# Designing a minibinder against a Leptospira YdhG-like protein

The target is a YdhG-like domain-containing protein from Leptospira.

Target sequence: MKSSTSNPKNGIEVFYSSITKTELEIVTKLKEILKPYTSLEEKISYSVLYYFQNSRVCFIWPASIKPGPKSGVQFGFCNGYLLNDPKQILERENRKQVYCITYHSVDDVNEFILIPFLQNAIEIDLTIYKPKK

Starting binder sequence: SEKELKEAKEAFLHIFEIEKREFLEFLQMKLDDESSEEDKKKEFEIFFKEFLSEVKETEAYKEYIRLLNQ

The predicted pose of the binder on its target:
């Protein structure tokens, strides 16, 4: 059971200890895809695994991190509404900004779909959060 | 200095609106419809504190506050 009190200091340890073996396989594959993008800093935000540049760019949210997705591992884009998605692959539901892809097995992870969205998301963050000078 | 303060405020407010929209949508995704109202209130308080902490770490916030306090 994941604690939601204001006390936890080791969010990364809690995150990995809370997820299933199948979720870990998916998370590990997603992290491998993210690894070349060294401008992104991995850290826990809102109990979820986030990737930061100037702001939050994307996140990895296994269903075992409660409350959250009903099943699988959700990969979310924090400014998903700005992504080029003409085939409407991204899951929008009733959201206007945050769009996601949900994976139920490591075999569902398709880097050829994910990488273009990720590159687009990184560029969007640079555009939105350009410092005034 | 007045121009710098105005520009810093506008930059911060722009970033704040983007961060707020993300937070509210993430909060919607985070809160389970089956959770009790009491549990939802407790989760909100925890996440709102975290949201404010993250906003205060942005360069836009820091610059605006720096100029405001001159």
């Amino acid at each position: 059971m994941k604690s939601s009190t204001s006390n936890p200091k080791n969010g990364i340890e809690v995150f990995y200890s809370s997820i299933t073996k199948t979720e870990l396989e998916i998370v590990t594959k997603l992290k491998e895809i993210l690894k070349p993008y060294t401008s992104l800093e991995e850290k826990i935000s809102y109990s979820v695994l986030y990737y930061f540049q100037n702001s939050r760019v994307c996140f990895i949210w296994p269903a075992s991190i409660k409350p959250g997705p009903k099943s699988g591992v959700q990969f979310g884009f924090c400014n998903g509404y700005l992504l080029n998605d003409p085939k409407q692959i991204l899951e929008r539901e009733n959201r206007k900004q945050v769009y996601c892809i949900t994976y139920h097995s490591v075999d569902d992870v398709n880097e050829f779909i994910l990488i273009p969205f990720l590159q687009n998301a990184i560029e969007i963050d640079l555009t939105i959060y350009k410092p005034k000078k | 200095s007045e121009k710098e303060l105005k520009e810093a405020k506008e930059a911060f407010l722009h970033i704040f609106e983007i961060e707020k929209r993300e937070f509210l949508e993430f909060l919607q995704m985070k809160l389970d419809d089956e959770s009790s109202e009491e549990d939802k209130k407790k989760e909100f308080e925890i996440f709102f504190k975290e949201f404010l902490s993250e906003v205060k770490e942005t360069e836009a916030y820091k610059e605006y506050i720096r100029l405001l306090n001159q």

Every structure and every effect on binding described here is computed, not measured.

## 1. Positions 26 and 29

Problem: How does the starting binder respond to two swaps in helix 1, F to Y at position 26 and M to Q at position 29?

Solution: The candidate ranks far worse, so the start remains the baseline. Binder F26 lies against target Y46 and W61, and binder M29 against target F59, W61, R95 and V98. Added polarity may suit this largely hydrophobic patch poorly, but the candidate cannot be placed reliably, and neither swap can be blamed alone.

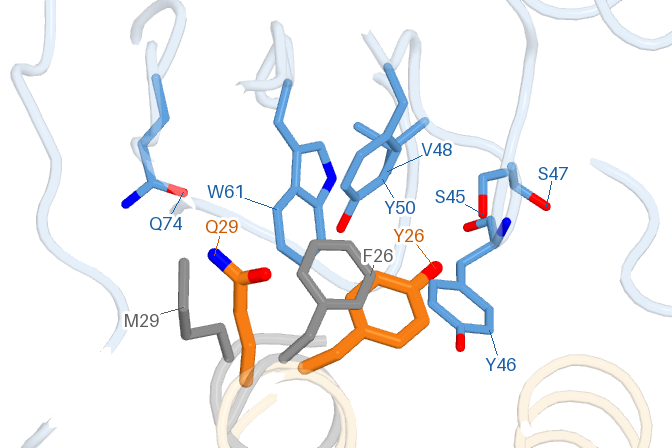
F to Y at position 26 and M to Q at position 29, overlaid on the earlier pose, with old side chains gray, new ones orange, and target residues including Y46 and W61 blue. These views use one predicted model apiece and draw its polar contacts as dashes; the description keeps to bonds found in a majority of the models.

## 2. Positions 15 and 22

Problem: What follows from I to W at position 15 and E to W at position 22?

Solution: Predicted binding is about the same, and the baseline stays. Binder W15 keeps the isoleucine's contact with target Y129 but loses I128. Binder W22 adds target Y46 and Y50 to the glutamate's partners, R56 and C78. Touching more of the target need not make a better design.

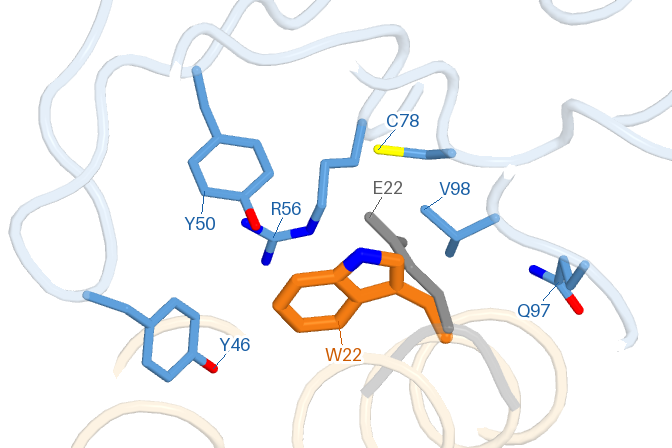
E to W at position 22, with target Y46, Y50, R56 and C78.

## 3. Positions 25 and 29

Problem: How do E to W at position 25 and M to S at position 29 fare together?

Solution: The pair is computed to be unfavorable and is dropped. Binder E25 hydrogen-bonds to the backbone of target K96, Q97 and V98, a role tryptophan is unlikely to fill, while serine removes most of binder M29's hydrophobic reach. Either could matter, but there is no dependable pose to check.

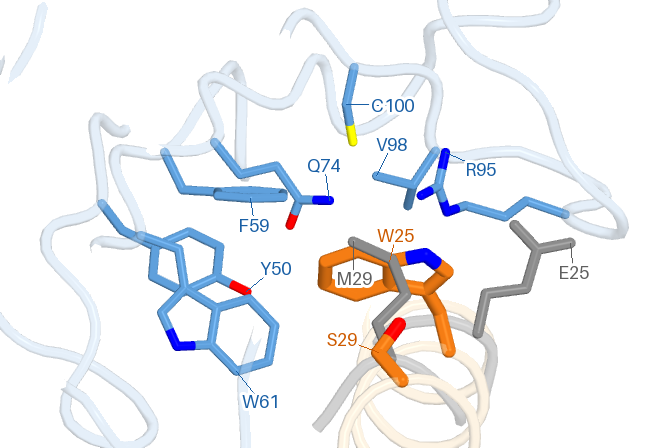
E to W at position 25 and M to S at position 29, near target F59, W61, R95 and V98.

## 4. Position 30

Problem: What is the effect of K to F at position 30?

Solution: This candidate is a poorer predicted binder, so lysine stays. Binder K30 rests on target W61 and P67 and hydrogen-bonds to the backbone of P67. A phenylalanine side chain cannot donate that bond, a plausible explanation, although its placement is uncertain.

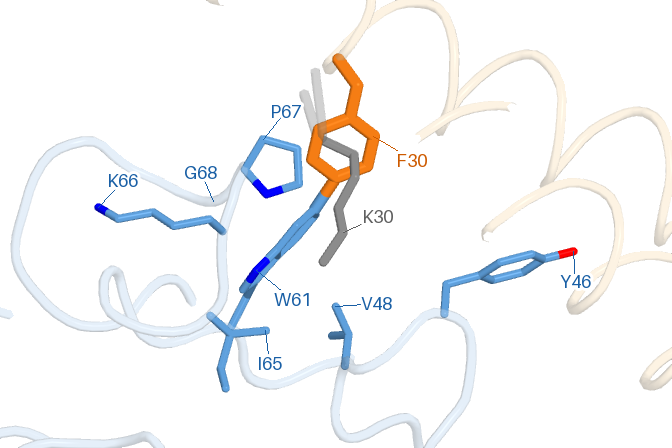
K to F at position 30, beside target Y46, W61 and P67.

## 5. Position 11

Problem: Earlier in helix 1, what does A to F at position 11 do?

Solution: The modelled interface improves, and this candidate becomes the baseline. Binder A11 has no lasting contact, whereas F11 reaches target Y129 and P131. Aromatic rings fit well against tyrosine and proline, which probably explains the gain. Binder E54 also moves its salt bridge from target R56 to K43.

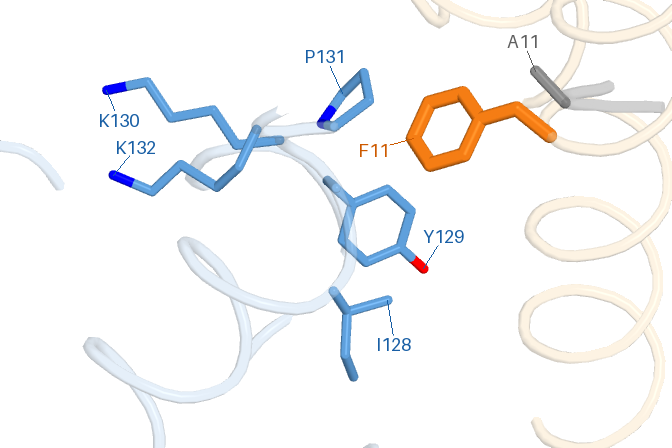
A to F at position 11, with the target segment from I128 to K132.

## 6. Position 50

Problem: In helix 2, how does E to Q at position 50 compare?

Solution: It ranks worse and is set aside. Binder E50 touches target S45 and Y46, hydrogen-bonding to the serine and to the tyrosine's backbone. Q50 merely leans on target Y46. The side chains are similar in size, so the charged carboxylate seems the better acceptor for this loop.

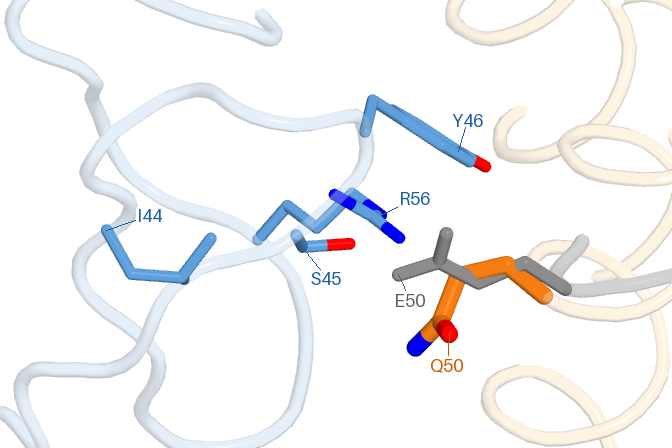
E to Q at position 50, near target S45, Y46 and R56.

## 7. Position 51

Problem: What happens with F to V at position 51?

Solution: The swap is predicted to impair binding, and phenylalanine is retained. Both side chains only graze target Y46, so direct contact explains little. The cost may be indirect: binder E50 loses target S45 and binder E54 loses target F52, although binder F26 gains target V48 and Y50.

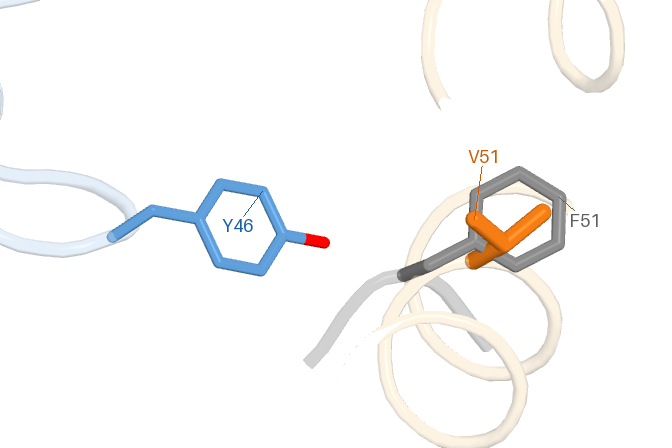
F to V at position 51, beside target Y46.

## 8. Positions 22 and 26

Problem: Where does a candidate with E to D at position 22 and F to M at position 26 rank?

Solution: It ranks better, and both swaps enter the baseline. Binder D22 stays against target R56, leaves C78 and gains a hydrogen bond to Q97. Binder M26 keeps target Y46 but loses W61 in this model.

Elsewhere, binder H14 and K30 gain hydrogen bonds to the backbone of target I128 and Y46, respectively, while some other bonds disappear. A shorter acid and a flexible hydrophobic chain may let the helix settle differently, but the credit belongs to the pair.

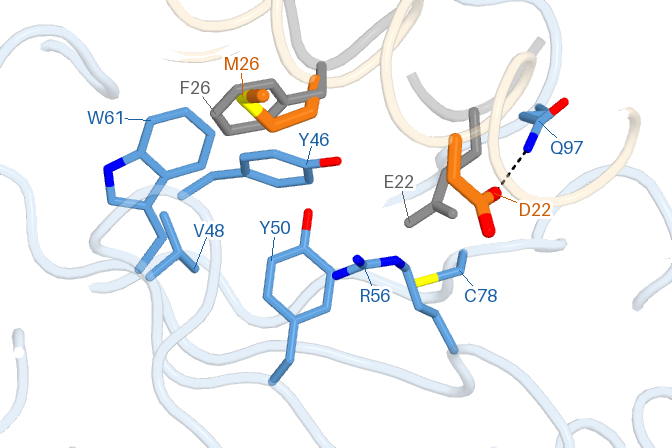
E to D at position 22 and F to M at position 26, among target Y46, R56, W61 and Q97.

## 9. Position 54

Problem: What does reversing a charge, E to K at position 54, do?

Solution: The modelled interface deteriorates sharply, so glutamate stays. Binder E54 forms a hydrogen bond with target S45 and a salt bridge with R56. K54 only touches target Y46, and the binder sits differently. Repulsion from target R56 and K43 is a likely contributor.

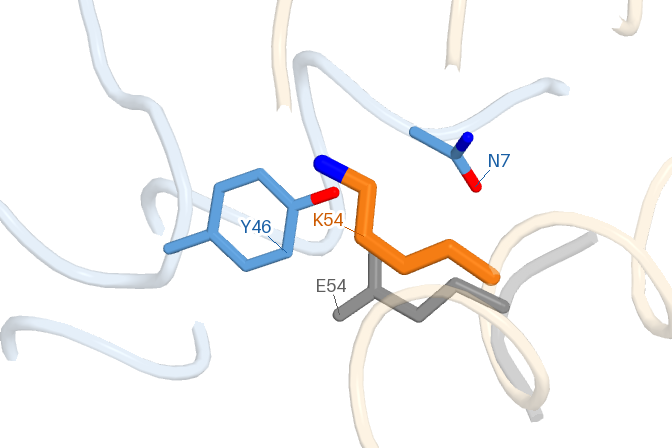
E to K at position 54, with target N7 and Y46 and the old binder overlaid on the new pose.

## 10. Positions 11 and 50

Problem: What comes of pairing F to E at position 11 with E to D at position 50?

Solution: The result is a poorer predicted binder and is not kept. Binder E11 gives up the ring's contacts with target Y129 and P131. Binder D50 still touches target Y46 but no longer bonds to its backbone, perhaps because it is too short. The two costs cannot be separated.

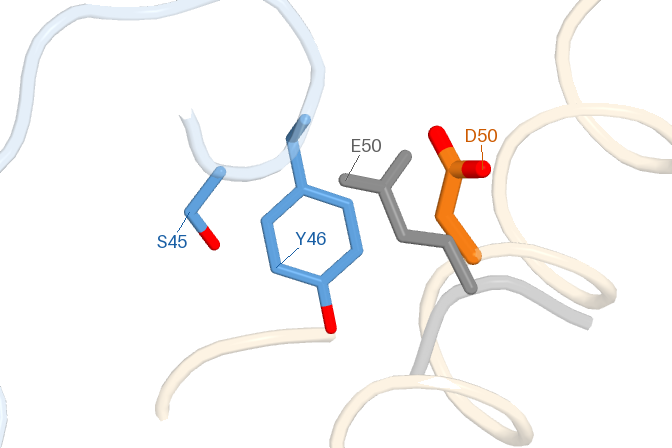
E to D at position 50, beside target S45 and Y46.

## 11. Positions 7 and 50

Problem: How about E to D at position 7 with E to W at position 50?

Solution: These swaps are computed to be unfavorable, leaving the baseline unchanged. Binder D7 loses a faint contact with target K132. Binder W50 spreads across target I44 to S47 but forfeits the hydrogen bond to the Y46 backbone. Glutamine and aspartate lose that bond too, suggesting that it matters more than added surface.

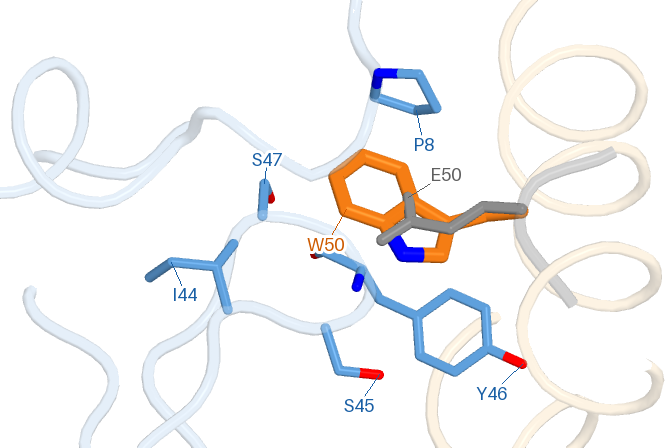
E to W at position 50, along target I44, S45, Y46 and S47.

## 12. Position 29

Problem: How does an exchange of hydrophobic residues, M to V at position 29, turn out?

Solution: It ranks far worse, and methionine remains. Binder M29 reaches target F59, W61, R95 and V98. Of these, V29 keeps only W61, otherwise meeting target G68 and P69. Together with the glutamine and serine candidates, this suggests a need for both length and hydrophobicity.

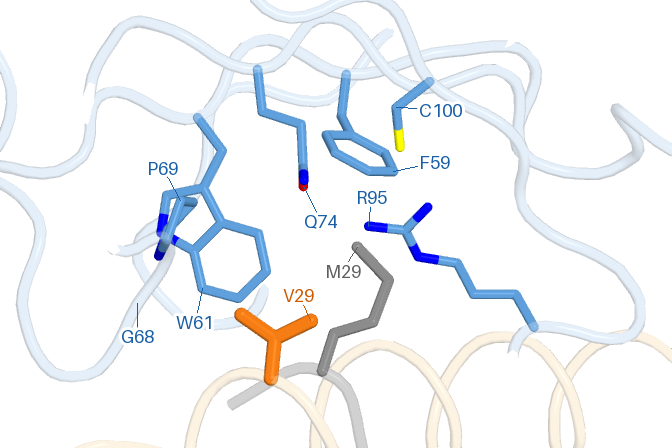
M to V at position 29, with target F59, W61, G68, P69 and R95.

## 13. Positions 18 and 51

Problem: What results from I to M at position 18 plus F to V at position 51?

Solution: The candidate is a much poorer predicted binder and is discarded. In the baseline, binder I18 brushes target S55 and I128, and binder F51 rests against target Y46. No trustworthy pose emerges for the new residues. Valine at 51 ranks worse alone on an earlier baseline, so it may contribute here, but methionine's share is unknown.

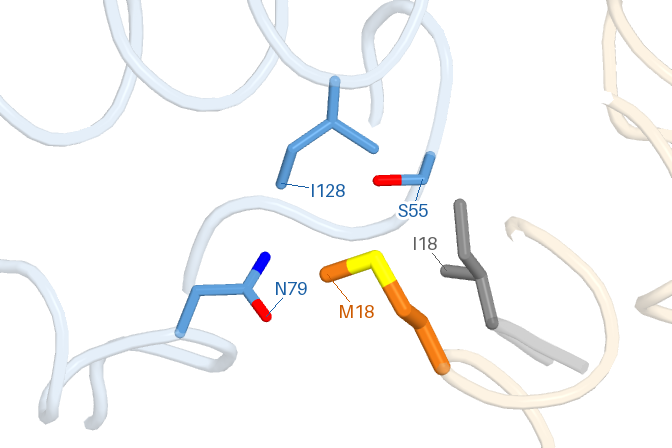
I to M at position 18, near target S55, N79 and I128.

## 14. Position 22

Problem: What does D to T at position 22 change?

Solution: It is predicted to impair binding greatly, so aspartate stays. Both residues hydrogen-bond to target Q97, but binder T22 touches target C78 in place of R56. Losing the arginine contact may be the cause, since glutamate, aspartate and tryptophan all make it. The tryptophan candidate cautions against an explanation based on charge alone.

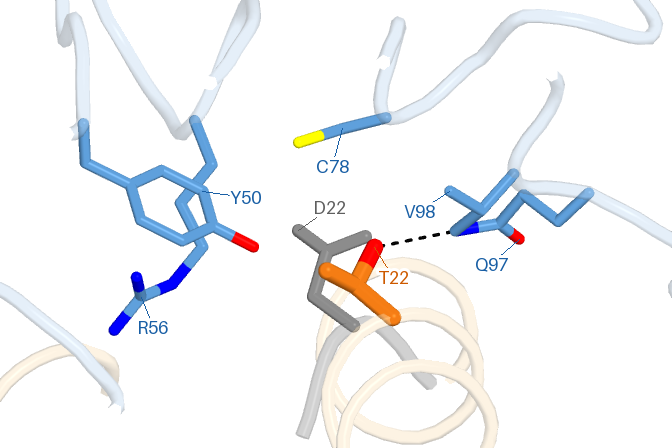
D to T at position 22, with target R56, C78 and Q97.

## 15. Position 25

Problem: How does E to W at position 25 fare by itself?

Solution: The swap is computed to be highly unfavorable and is rejected. Binder W25 lies against target F59, W61 and V98, but the glutamate's hydrogen bonds to the backbone of target K96, Q97 and V98 vanish. Binder M29 also loses target F59 and V98. The ring appears both to remove a polar anchor and to crowd its neighbour.

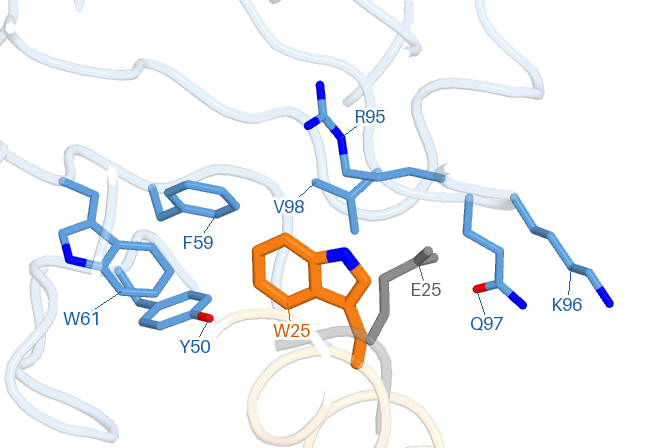
E to W at position 25, among target F59, W61, K96, Q97 and V98.

## 16. Position 7

Problem: What follows the charge reversal E to K at position 7?

Solution: The ranking is essentially unchanged, and the baseline stands. Binder E7 only skims target K132, and K7 has no persistent partner. Charge probably matters little at this fringe of the interface.

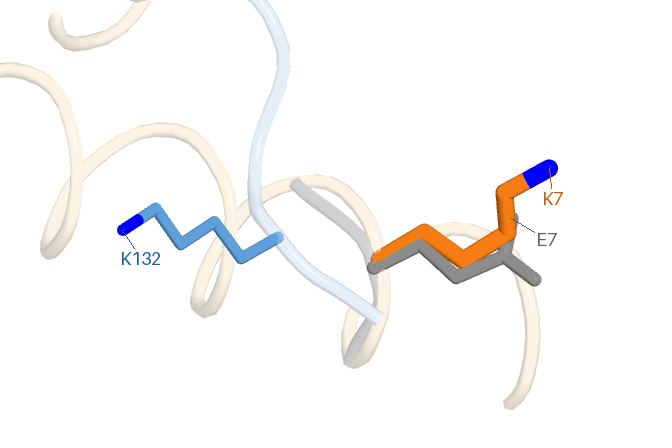
E to K at position 7, with target K132.

## 17. Position 33

Problem: At the end of helix 1, what does D to R at position 33 do?

Solution: It gives a better predicted binder, which becomes the baseline. Binder D33 has no stable contact, while R33 lies along target W61, P67, G68 and P69 and hydrogen-bonds to Q74. Arginine's long stem and polar tip likely allow both kinds of interaction. Farther away, binder H14 gains contact with target P131 and a bond to the Y129 backbone.

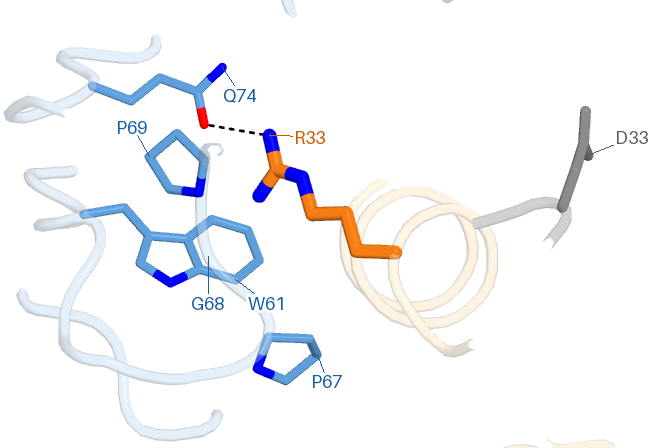
D to R at position 33, with target W61, P67, G68, P69 and Q74 and the old binder overlaid on the new pose.

## 18. Positions 21 and 43

Problem: What is the effect of R to M at position 21 with E to L at position 43?

Solution: The modelled interface deteriorates greatly, and neither swap is kept. Binder M21 still touches target Q97 but lacks the arginine's hydrogen bonds to target Y81 and Q97. Binder L43 makes fuller contact with target P67 than glutamate does. The lost bonds are the likelier cause, though neither swap is tested alone.

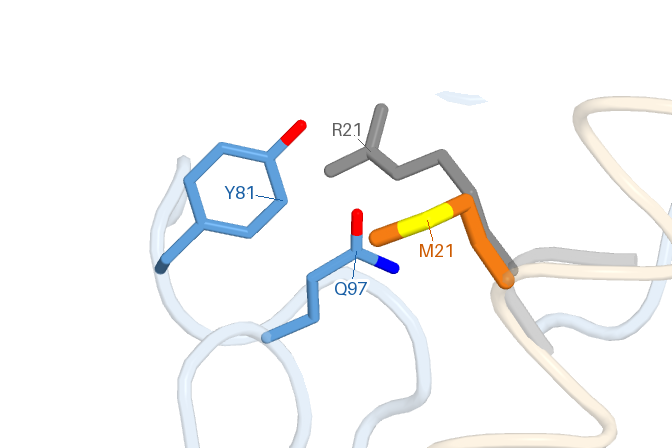
R to M at position 21, beside target Y81 and Q97.

## 19. Position 43

Problem: How does E to D at position 43 compare?

Solution: It ranks about level, so the baseline is retained. Either acid in this helix 2 position makes only glancing contact with target P67, which presumably leaves little to gain or lose by shortening it.

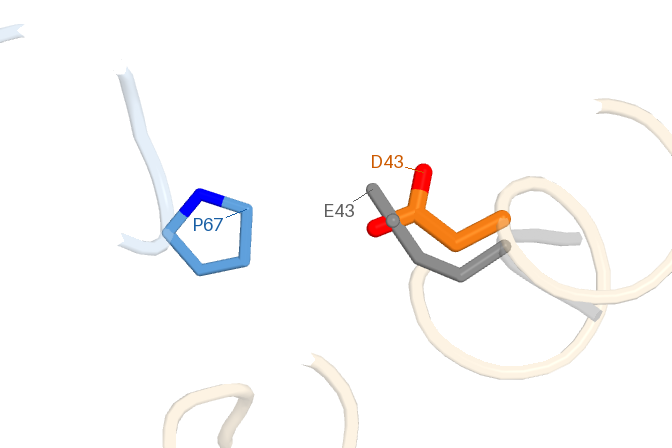
E to D at position 43, near target P67.

## The best design and what the predictions favor

Candidate 17 is the best overall and ranks far better than the start. It carries A to F at position 11, E to D at position 22, F to M at position 26 and D to R at position 33, and its interface is predicted with confidence.

Final sequence: SEKELKEAKEFFLHIFEIEKRDFLEMLQMKLDRESSEEDKKKEFEIFFKEFLSEVKETEAYKEYIRLLNQ

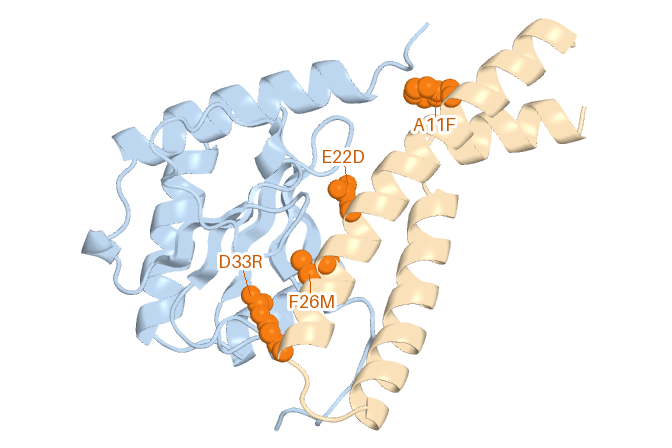
The final complex, with the target pale blue, the binder pale orange and side chains that differ from the start as orange spheres.

The predictions favor long, flexible hydrophobic side chains where helix 1 meets target F59 and W61. Binder M29 has the clearest support, and binder M26, introduced together with D22, also reaches both rings in the final model. On either side, they favor an aromatic ring at position 11 for target Y129 and P131, and lysine at 30 and arginine at 33 for target W61 and the P67 loop.

Polar anchors surround this core. The models prefer glutamate at binder position 25 for the backbone of target K96 to V98, aspartate at 22 beside target R56 and Q97, and probably arginine at 21 for target Y81 and Q97. On helix 2, they prefer binder E50 and F51 at target Y46, and binder E54 facing target R56.

Binder positions 7 and 43 tolerate the single swaps tried. The predictions argue against trading the hydrogen-bonding glutamates for bulky rings, putting threonine at 22, shrinking the hydrophobic residues at 29 or 51, or placing a positive charge at 54.